The target was a PAS domain S-box-containing protein from Paenibacillus.

Target sequence: MAVRRETIGQVGMNLVWKQEWRPQGENIRASRTNGLPDSRLAAYMDYHPDAIVLLNREGIMLRVNRTFETMFGYTRAEVENKLAYECPVIPPSELPGVAERHARALNGEVVAGVETVRIAKDGRRIDVVVTVRPLVRGDDGVDIWISEFRDVTWQRH

Starting nanobody (VHH), numbered sequentially along its chain: QVQLVESGGGLVQAGGSLRLSCAASERPSRILYMGWFRQAPGKEREFVAAIVWSNGRTDYADSVKGRFTISRDNNKNTISLQMNSLKPEDTAVYYCAALHLESSGGSSEIILHWGQGTQVTVSS

Computed backbone of the complex, before any changes:
Amino acid sequence: MAVRRETIGQVGMNLVWKQEWRPQGENIRASRTNGLPDSRLAAYMDYHPDAIVLLNREGIMLRVNRTFETMFGYTRAEVENKLAYECPVIPPSELPGVAERHARALNGEVVAGVETVRIAKDGRRIDVVVTVRPLVRGDDGVDIWISEFRDVTWQRH
Amino acid sequence: QVQLVESGGGLVQAGGSLRLSCAASERPSRILYMGWFRQAPGKEREFVAAIVWSNGRTDYADSVKGRFTISRDNNKNTISLQMNSLKPEDTAVYYCAALHLESSGGSSEIILHWGQGTQVTVSS
Repeated sequence: MAVRRETIGQVGMNLVWKQEWRPQGENIRASRTNGLPDSRLAAYMDYHPDAIVLLNREGIMLRVNRTFETMFGYTRAEVENKLAYECPVIPPSELPGVAERHARALNGEVVAGVETVRIAKDGRRIDVVVTVRPLVRGDDGVDIWISEFRDVTWQRH
Repeated sequence: QVQLVESGGGLVQAGGSLRLSCAASERPSRILYMGWFRQAPGKEREFVAAIVWSNGRTDYADSVKGRFTISRDNNKNTISLQMNSLKPEDTAVYYCAALHLESSGGSSEIILHWGQGTQVTVSS
């Protein structure tokens, strides 16, 4: 009986990493009672006081938490699998800074404590402190990074 | 390599008008955003105007609203900035910026480009 070994270099890069990243919990409902993965991991994400976004190398928002939804007023369904740079949460004035921080995180750097602004769905300006950090590394560097947003609007008047 | 080329700067009297243009020297894979920033001597670079490519959404700094208009040419990767009712405070080097996706070797990356800048001088 022959044992097949998979080498990383022989699998199509776009197909492999996109398939591996699609969260099994979101697409595999039959693997869990009630159709959801480990509730402890989901609770950590959803009860975190900061808004959290997971992004791939292209800047696609792979996952947002509940705090993101309540802070910015967009549902997961409205923003997941879309480009962050086209998301109305980011004012166009802030896009170059977002891109620069993402490039630094892609190179493995943690970029913490950056004060900036976001726009909620209802038009409110929200002052945030953002931290961007690598999360998952692949063979060619960082594959997934995380952006965390702390609302500081009341602290800034 | 993609390069951004600004044109249309110059010297103008207060109350006058100028039109800036910015064009890519090559076609990147996909433009997400183009915009204008400016920097006066001794000051930090500041936002002027921008357009999001996918939906045409524009934004302006408060200091230029009602006086400046950004537009894009749908057939080219170019933008223009019509600057009316110019004030001495608008004197600066104006920079074009573009954010785009480039695909290479089976991956895509977000790239931010800046132009070399064009001088705008508004005399009183």

All structures and effects on binding were computed by a model rather than measured.

Trial 1 made two swaps in the starting binder, R57→A in CDR2 and S107→R in CDR3. The binder's R57 had rested against target P88, while S107 had no stable partner. The predicted effect was positive, and the variant became the working design. The binder shifted, leaving A57 without a lasting contact, and R107 lay against the target's R57 and D140, forming a salt bridge with the aspartate. That charge pair may have outweighed the cost of bringing two arginines together, but neither swap was tested alone, so the gain belonged to the pair.

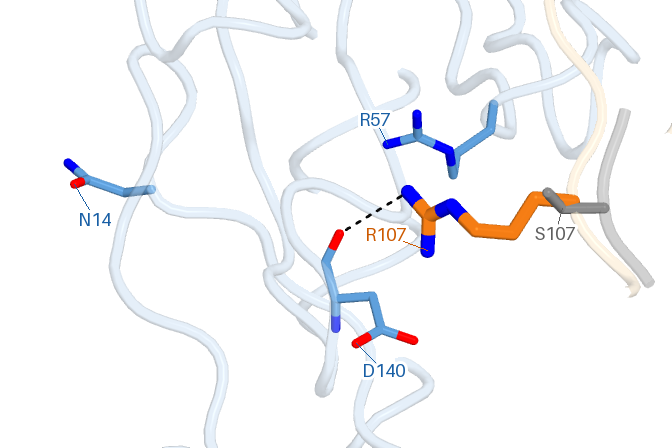
The binder's S107→R swap beside target N14, R57 and D140, with the old side chain in gray, the new one in orange and target residues in blue. In every panel, a dashed line is a polar contact in that particular model; the discussion ignores those that don't recur across predictions.

Trial 2 tried Y33→D in CDR1. The tyrosine had lain across target P92, L95 and P96 and made a hydrogen bond to the backbone of P92. The swap was expected to hurt badly and was dropped. The model could no longer place the binder reliably, so there were no new contacts to read. A short, charged side chain probably suited this nonpolar helical patch poorly, since burying a carboxylate strips it of water.

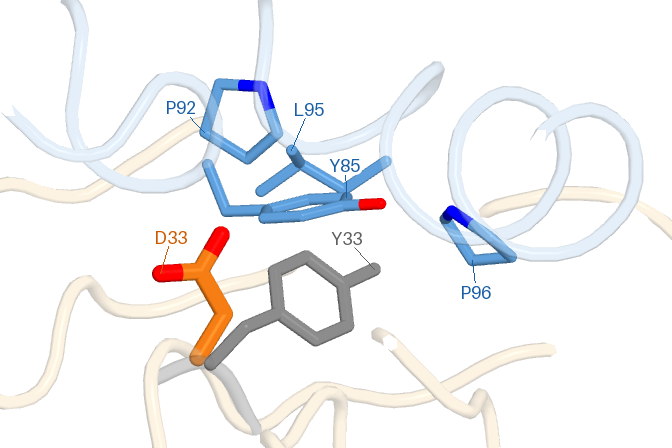
Y33→D laid onto the earlier design's pose, with target Y85, P92, L95 and P96.

In trial 3, Y33→T exchanged the ring that covered target P92, L95 and P96 for a small, branched side chain. By the model, this variant was far less likely to bind than the working design, and its position on the target was uncertain. Threonine has a hydroxyl too, but holds it close to the main chain, presumably too far back to stand in for tyrosine's.

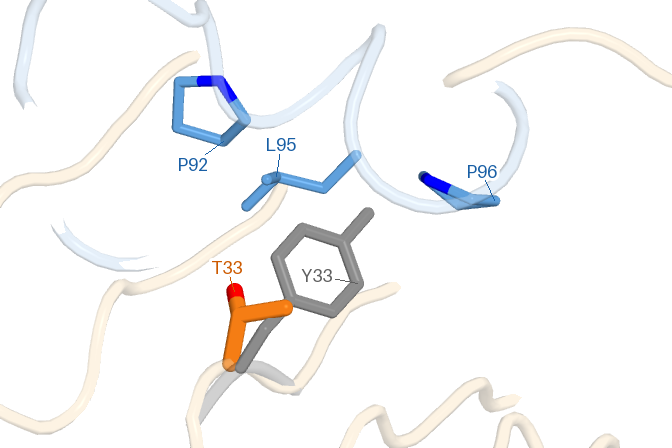
Y33→T superimposed on the earlier pose, near target P92, L95 and P96.

Trial 4, Y33→P, put proline in place of the tyrosine that was hydrogen-bonded to target P92. The predicted effect was strongly negative, and no dependable binding geometry emerged. Proline offers neither the reach nor a hydrogen-bond donor, and its constrained backbone may also have disturbed the end of CDR1.

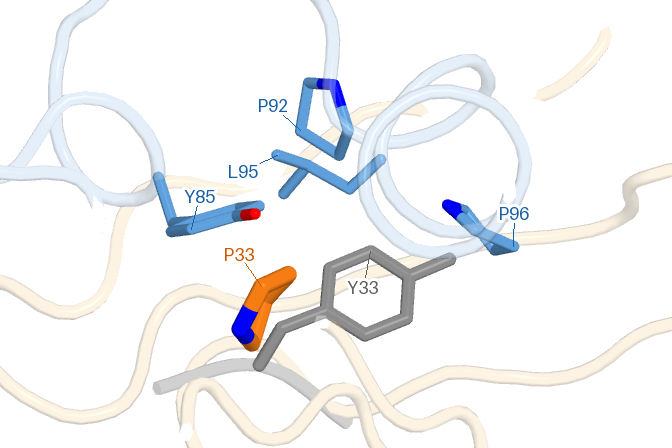
Y33→P overlaid on the earlier pose, with target Y85, P92, L95 and P96.

Trial 5 tested Y33→H, a different aromatic ring at the position facing target P92, L95 and P96. Binding became much less likely in the model, which could not settle on a placement. Aromatic character alone was apparently insufficient: histidine is shorter and more polar than tyrosine, and may have been unable to cover the patch and reach the target backbone at once.

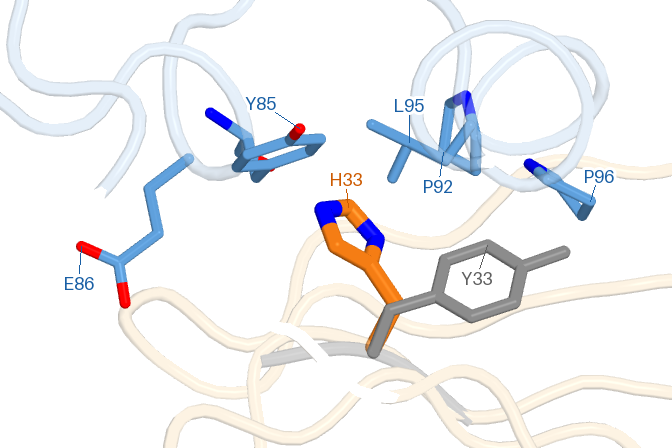
Y33→H laid onto the earlier pose, among target Y85, E86, P92, L95 and P96.

Trial 6 made A50→L in CDR2, where the alanine had only grazed target P92. This was expected to hurt a great deal, and alanine stayed. The modelled complex was too uncertain to interpret. One plausible reading was that the light contact did not signal spare room, and that leucine crowded either the target's proline or the binder residues around it.

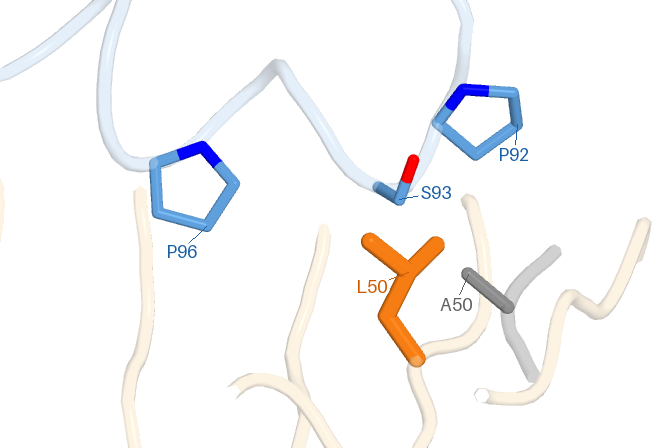
A50→L beside target P92, S93 and P96.

Trial 7 introduced Y33→N, setting an amide where the tyrosine had met target P92, L95 and P96. The model predicted a large negative effect and gave no trustworthy arrangement of the two proteins. Asparagine is neutral and can donate a hydrogen bond, so the result suggested that charge had not been aspartate's only problem. Both lack tyrosine's length and broad, flat face.

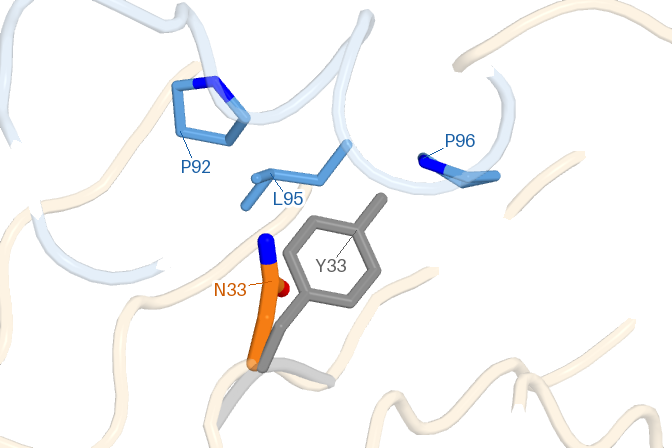
Y33→N superimposed on the earlier pose, with target P92, L95 and P96.

Trial 8 combined Y33→T with S54→I in CDR2. In the working design, Y33 covered the target patch around P92, and S54 sat against target E86. Together the swaps were expected to hurt severely, and neither was kept. The binder again lacked a reliable placement. Threonine at position 33 had been enough for such a loss in trial 3, so all that could be said of I54 was that it did not rescue the design.

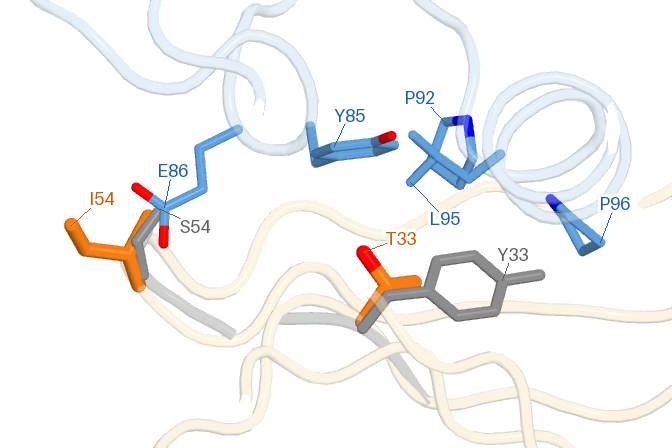
Y33→T and S54→I laid onto the earlier pose, with target Y85, E86, P92, L95 and P96.

Trial 9 made L99→I in CDR3, at a leucine that leaned on target Y85. The predicted effect was strongly positive, and I99 joined A57 and R107 in the working design. The binder repositioned, and isoleucine kept the Y85 contact while also reaching target L95 and A99. Leucine and isoleucine are the same size and similarly hydrophobic, so shape was the likely cause. Branching nearer the backbone seemed to fit the nonpolar surface between those target residues more closely.

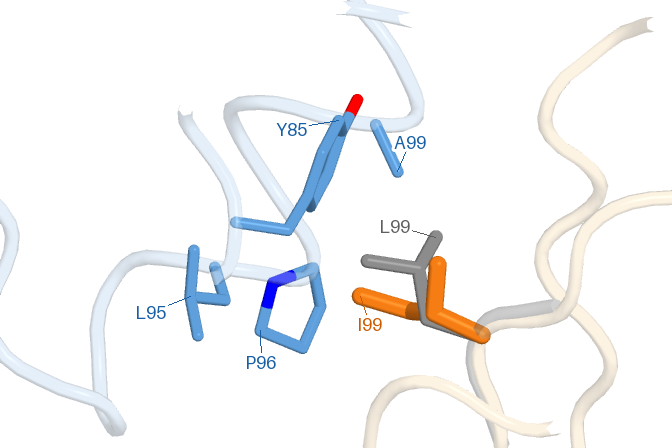
L99→I with target Y85, L95, P96 and A99, the old binder laid onto the new pose.

Trial 10 paired S103→T with R107→K, both in CDR3. S103 had no consistent contact, while R107 lay against target R57 and D140 and by now made its salt bridge with D143. The predicted effect was about neutral, so the working design stood. T103 likewise found no steady partner. K107 remained near the like charge of target R57 and formed a salt bridge with D140, which suggested that one charge pair had simply replaced another.

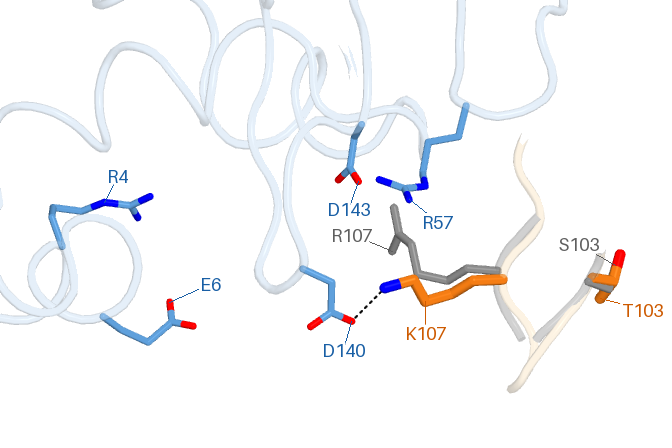
R107→K and S103→T, shown with target R4, E6, R57, D140 and D143.

In trial 11 the swaps were S103→H and E109→Y. The serine had no regular partner, and the glutamate only brushed target R57. By the model, the variant was about as likely to bind as the working design, and it was not adopted. The binder moved, H103 made glancing contact with target E58, and Y109 held no lasting contact. Both positions appeared too peripheral in this arrangement for the added rings to matter.

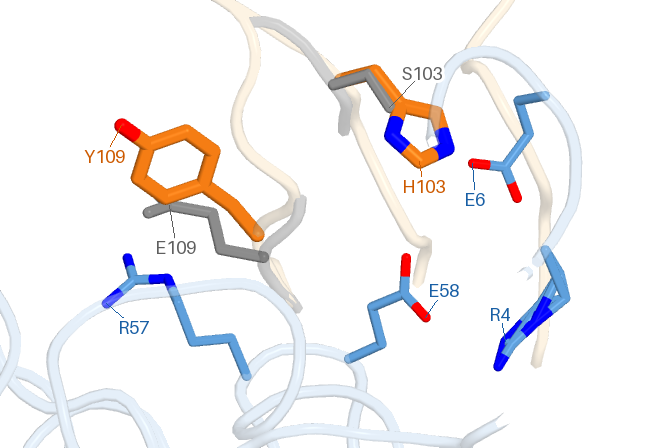
E109→Y and S103→H, shown with target R4, E6, R57 and E58.

Trial 12 applied Y33→P to the working design that now carried I99. The tyrosine still spanned target P92, L95 and P96 and kept its hydrogen bond to the P92 backbone. The swap was expected to hurt greatly and was discarded. As in trial 4, the model found no convincing complex, so the improved packing at position 99 evidently could not make up for the tyrosine.

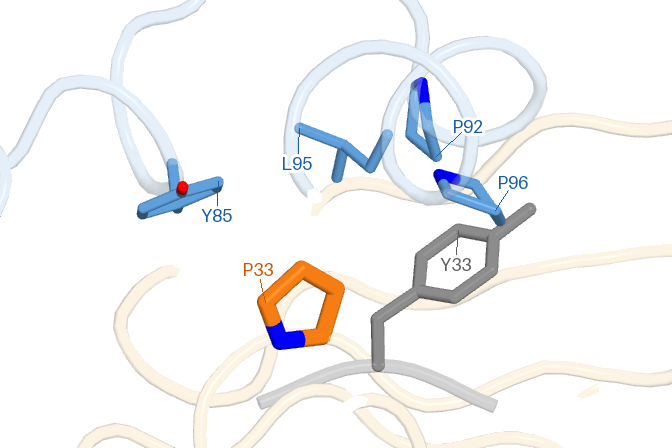
Y33→P near target Y85, P92, L95 and P96.

Trial 13 placed two tyrosines in CDR3, S108→Y and L112→Y. S108 had touched target E58, and L112 had rested on target P96 and E100. The pair left the binder far less likely to bind, by the model, and was set aside. In the shifted complex Y108 still met E58, while Y112 retained E100 but lost P96. The extra bulk may have eased the loop away from that proline, although the loss could not be assigned to either swap alone.

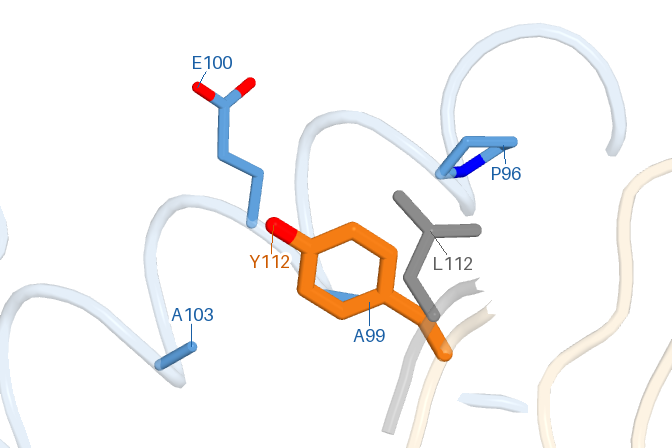
L112→Y beside target P96, A99, E100 and A103.

Trial 14 tried L101→R at a CDR3 residue that lay against target E58. This was expected to make little difference, and leucine remained. The arginine only skimmed target E58, I60 and L83, with no salt bridge. Placing a positive charge near a glutamate apparently brought no net benefit when the two groups did not pair.

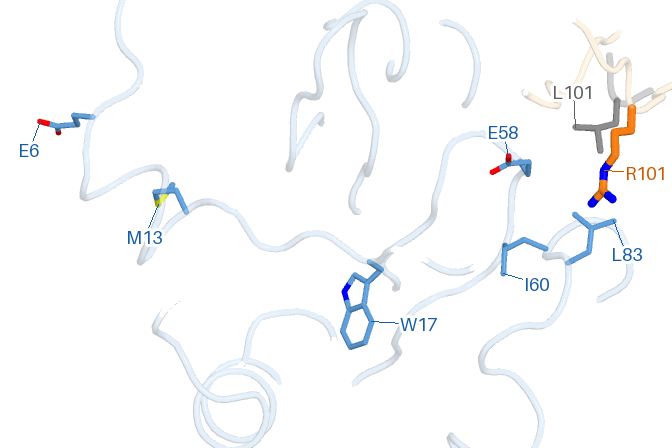
L101→R among target E6, M13, W17, E58, I60 and L83.

Trial 15, R107→N, replaced the arginine that contacted target R57 and D140 and formed a salt bridge with D143. Predicted binding was essentially unchanged, and the working design kept R107. Asparagine made only faint contact with D140. Losing the salt bridge may have been offset by relief from repulsion with target R57, or these loop contacts may have been worth little by this stage. Either reading was a caution against crediting trial 1 to the arginine alone.

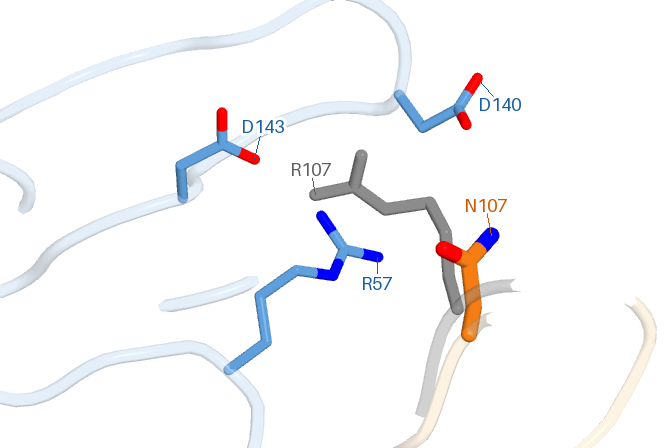
R107→N beside target R57, D140 and D143.

Trial 16 tested Y33→V, a purely hydrophobic replacement for the tyrosine on target P92, L95 and P96. The predicted effect was sharply negative, and tyrosine stayed. This time the binder could be placed, though in an altered position. Valine touched only L95, the hydrogen bond was gone, and the binder's W114 also lost its contact with target P96. Hydrophobicity without tyrosine's reach seemed unable to hold the surrounding interface in place.

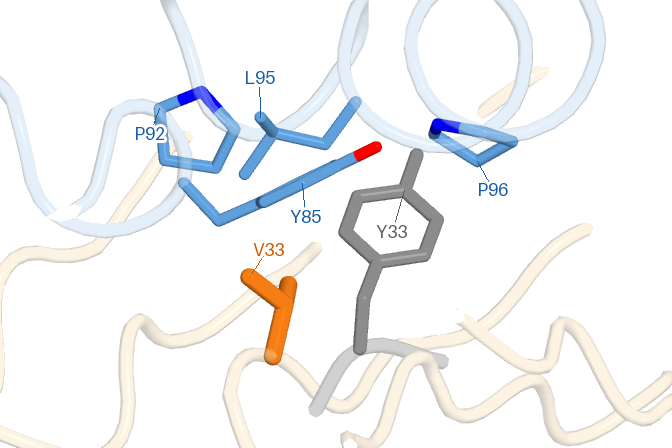
Y33→V with target Y85, P92, L95 and P96.

Trial 17 made I110→P in CDR3, where the isoleucine had contacted target E58 and Y85. The swap was expected to help and was carried into the working design. With the binder resettled, proline kept both contacts and added target H102. The binder's E109 gained packing against target L106, while R107 lost its packing against D140 but formed a salt bridge with it. Proline restricts the backbone, and here it may have favored a loop shape that lay closer along the target helix.

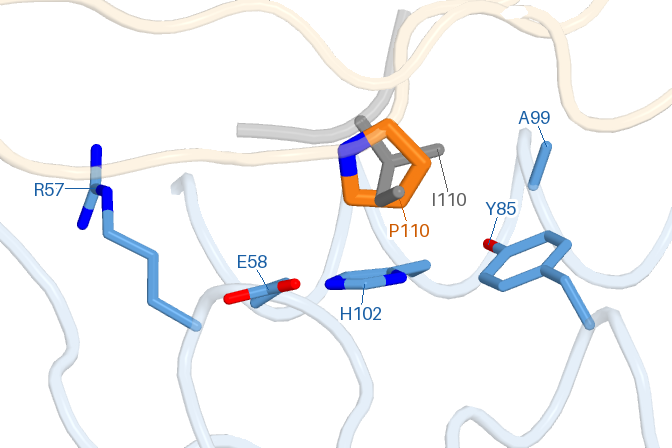
I110→P among target R57, E58, Y85, A99 and H102.

The best design overall carried R57→A, L99→I, S107→R and I110→P. By the model, it was far more likely to bind than the starting nanobody, and its interface was predicted with confidence.

Final sequence: QVQLVESGGGLVQAGGSLRLSCAASERPSRILYMGWFRQAPGKEREFVAAIVWSNGATDYADSVKGRFTISRDNNKNTISLQMNSLKPEDTAVYYCAAIHLESSGGRSEPILHWGQGTQVTVSS

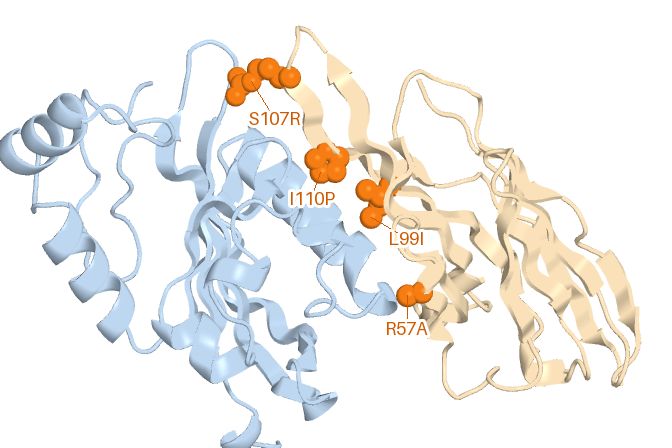
The whole final complex, with the target in pale blue, the binder in pale orange and the side chains that differ from the start as orange spheres.

Taken together, the predictions favored a binder closely fitted to the largely nonpolar helical surface formed by target Y85, P92, L95, P96 and A99. Binder position 33 called for tyrosine, probably because it combined a broad ring with a hydrogen bond to the target backbone. Position 99 did much better with isoleucine than leucine, and position 110 did better with proline, which extended the interface to target H102.

Around this core, the binder's L32 met target L83 and Y85, F37 and L112 met P96, F47 met S93, and V52 and D59 met P92. Its R30 and E109 formed salt bridges with target E86 and R57, respectively. None of these binder residues was changed alone, so their individual worth remained unknown. Positions 101, 103, 107 and 109 tolerated the swaps tried before P110 was introduced, with no clear need for a positive charge at 107.

The predictions argued against shorter side chains at position 33, whether charged, polar or hydrophobic, against enlarging A50 to leucine, and against placing tyrosines at 108 and 112 together. They favored keeping Y33 and a small residue at 50 while refining the shape of the nonpolar side chains in CDR3.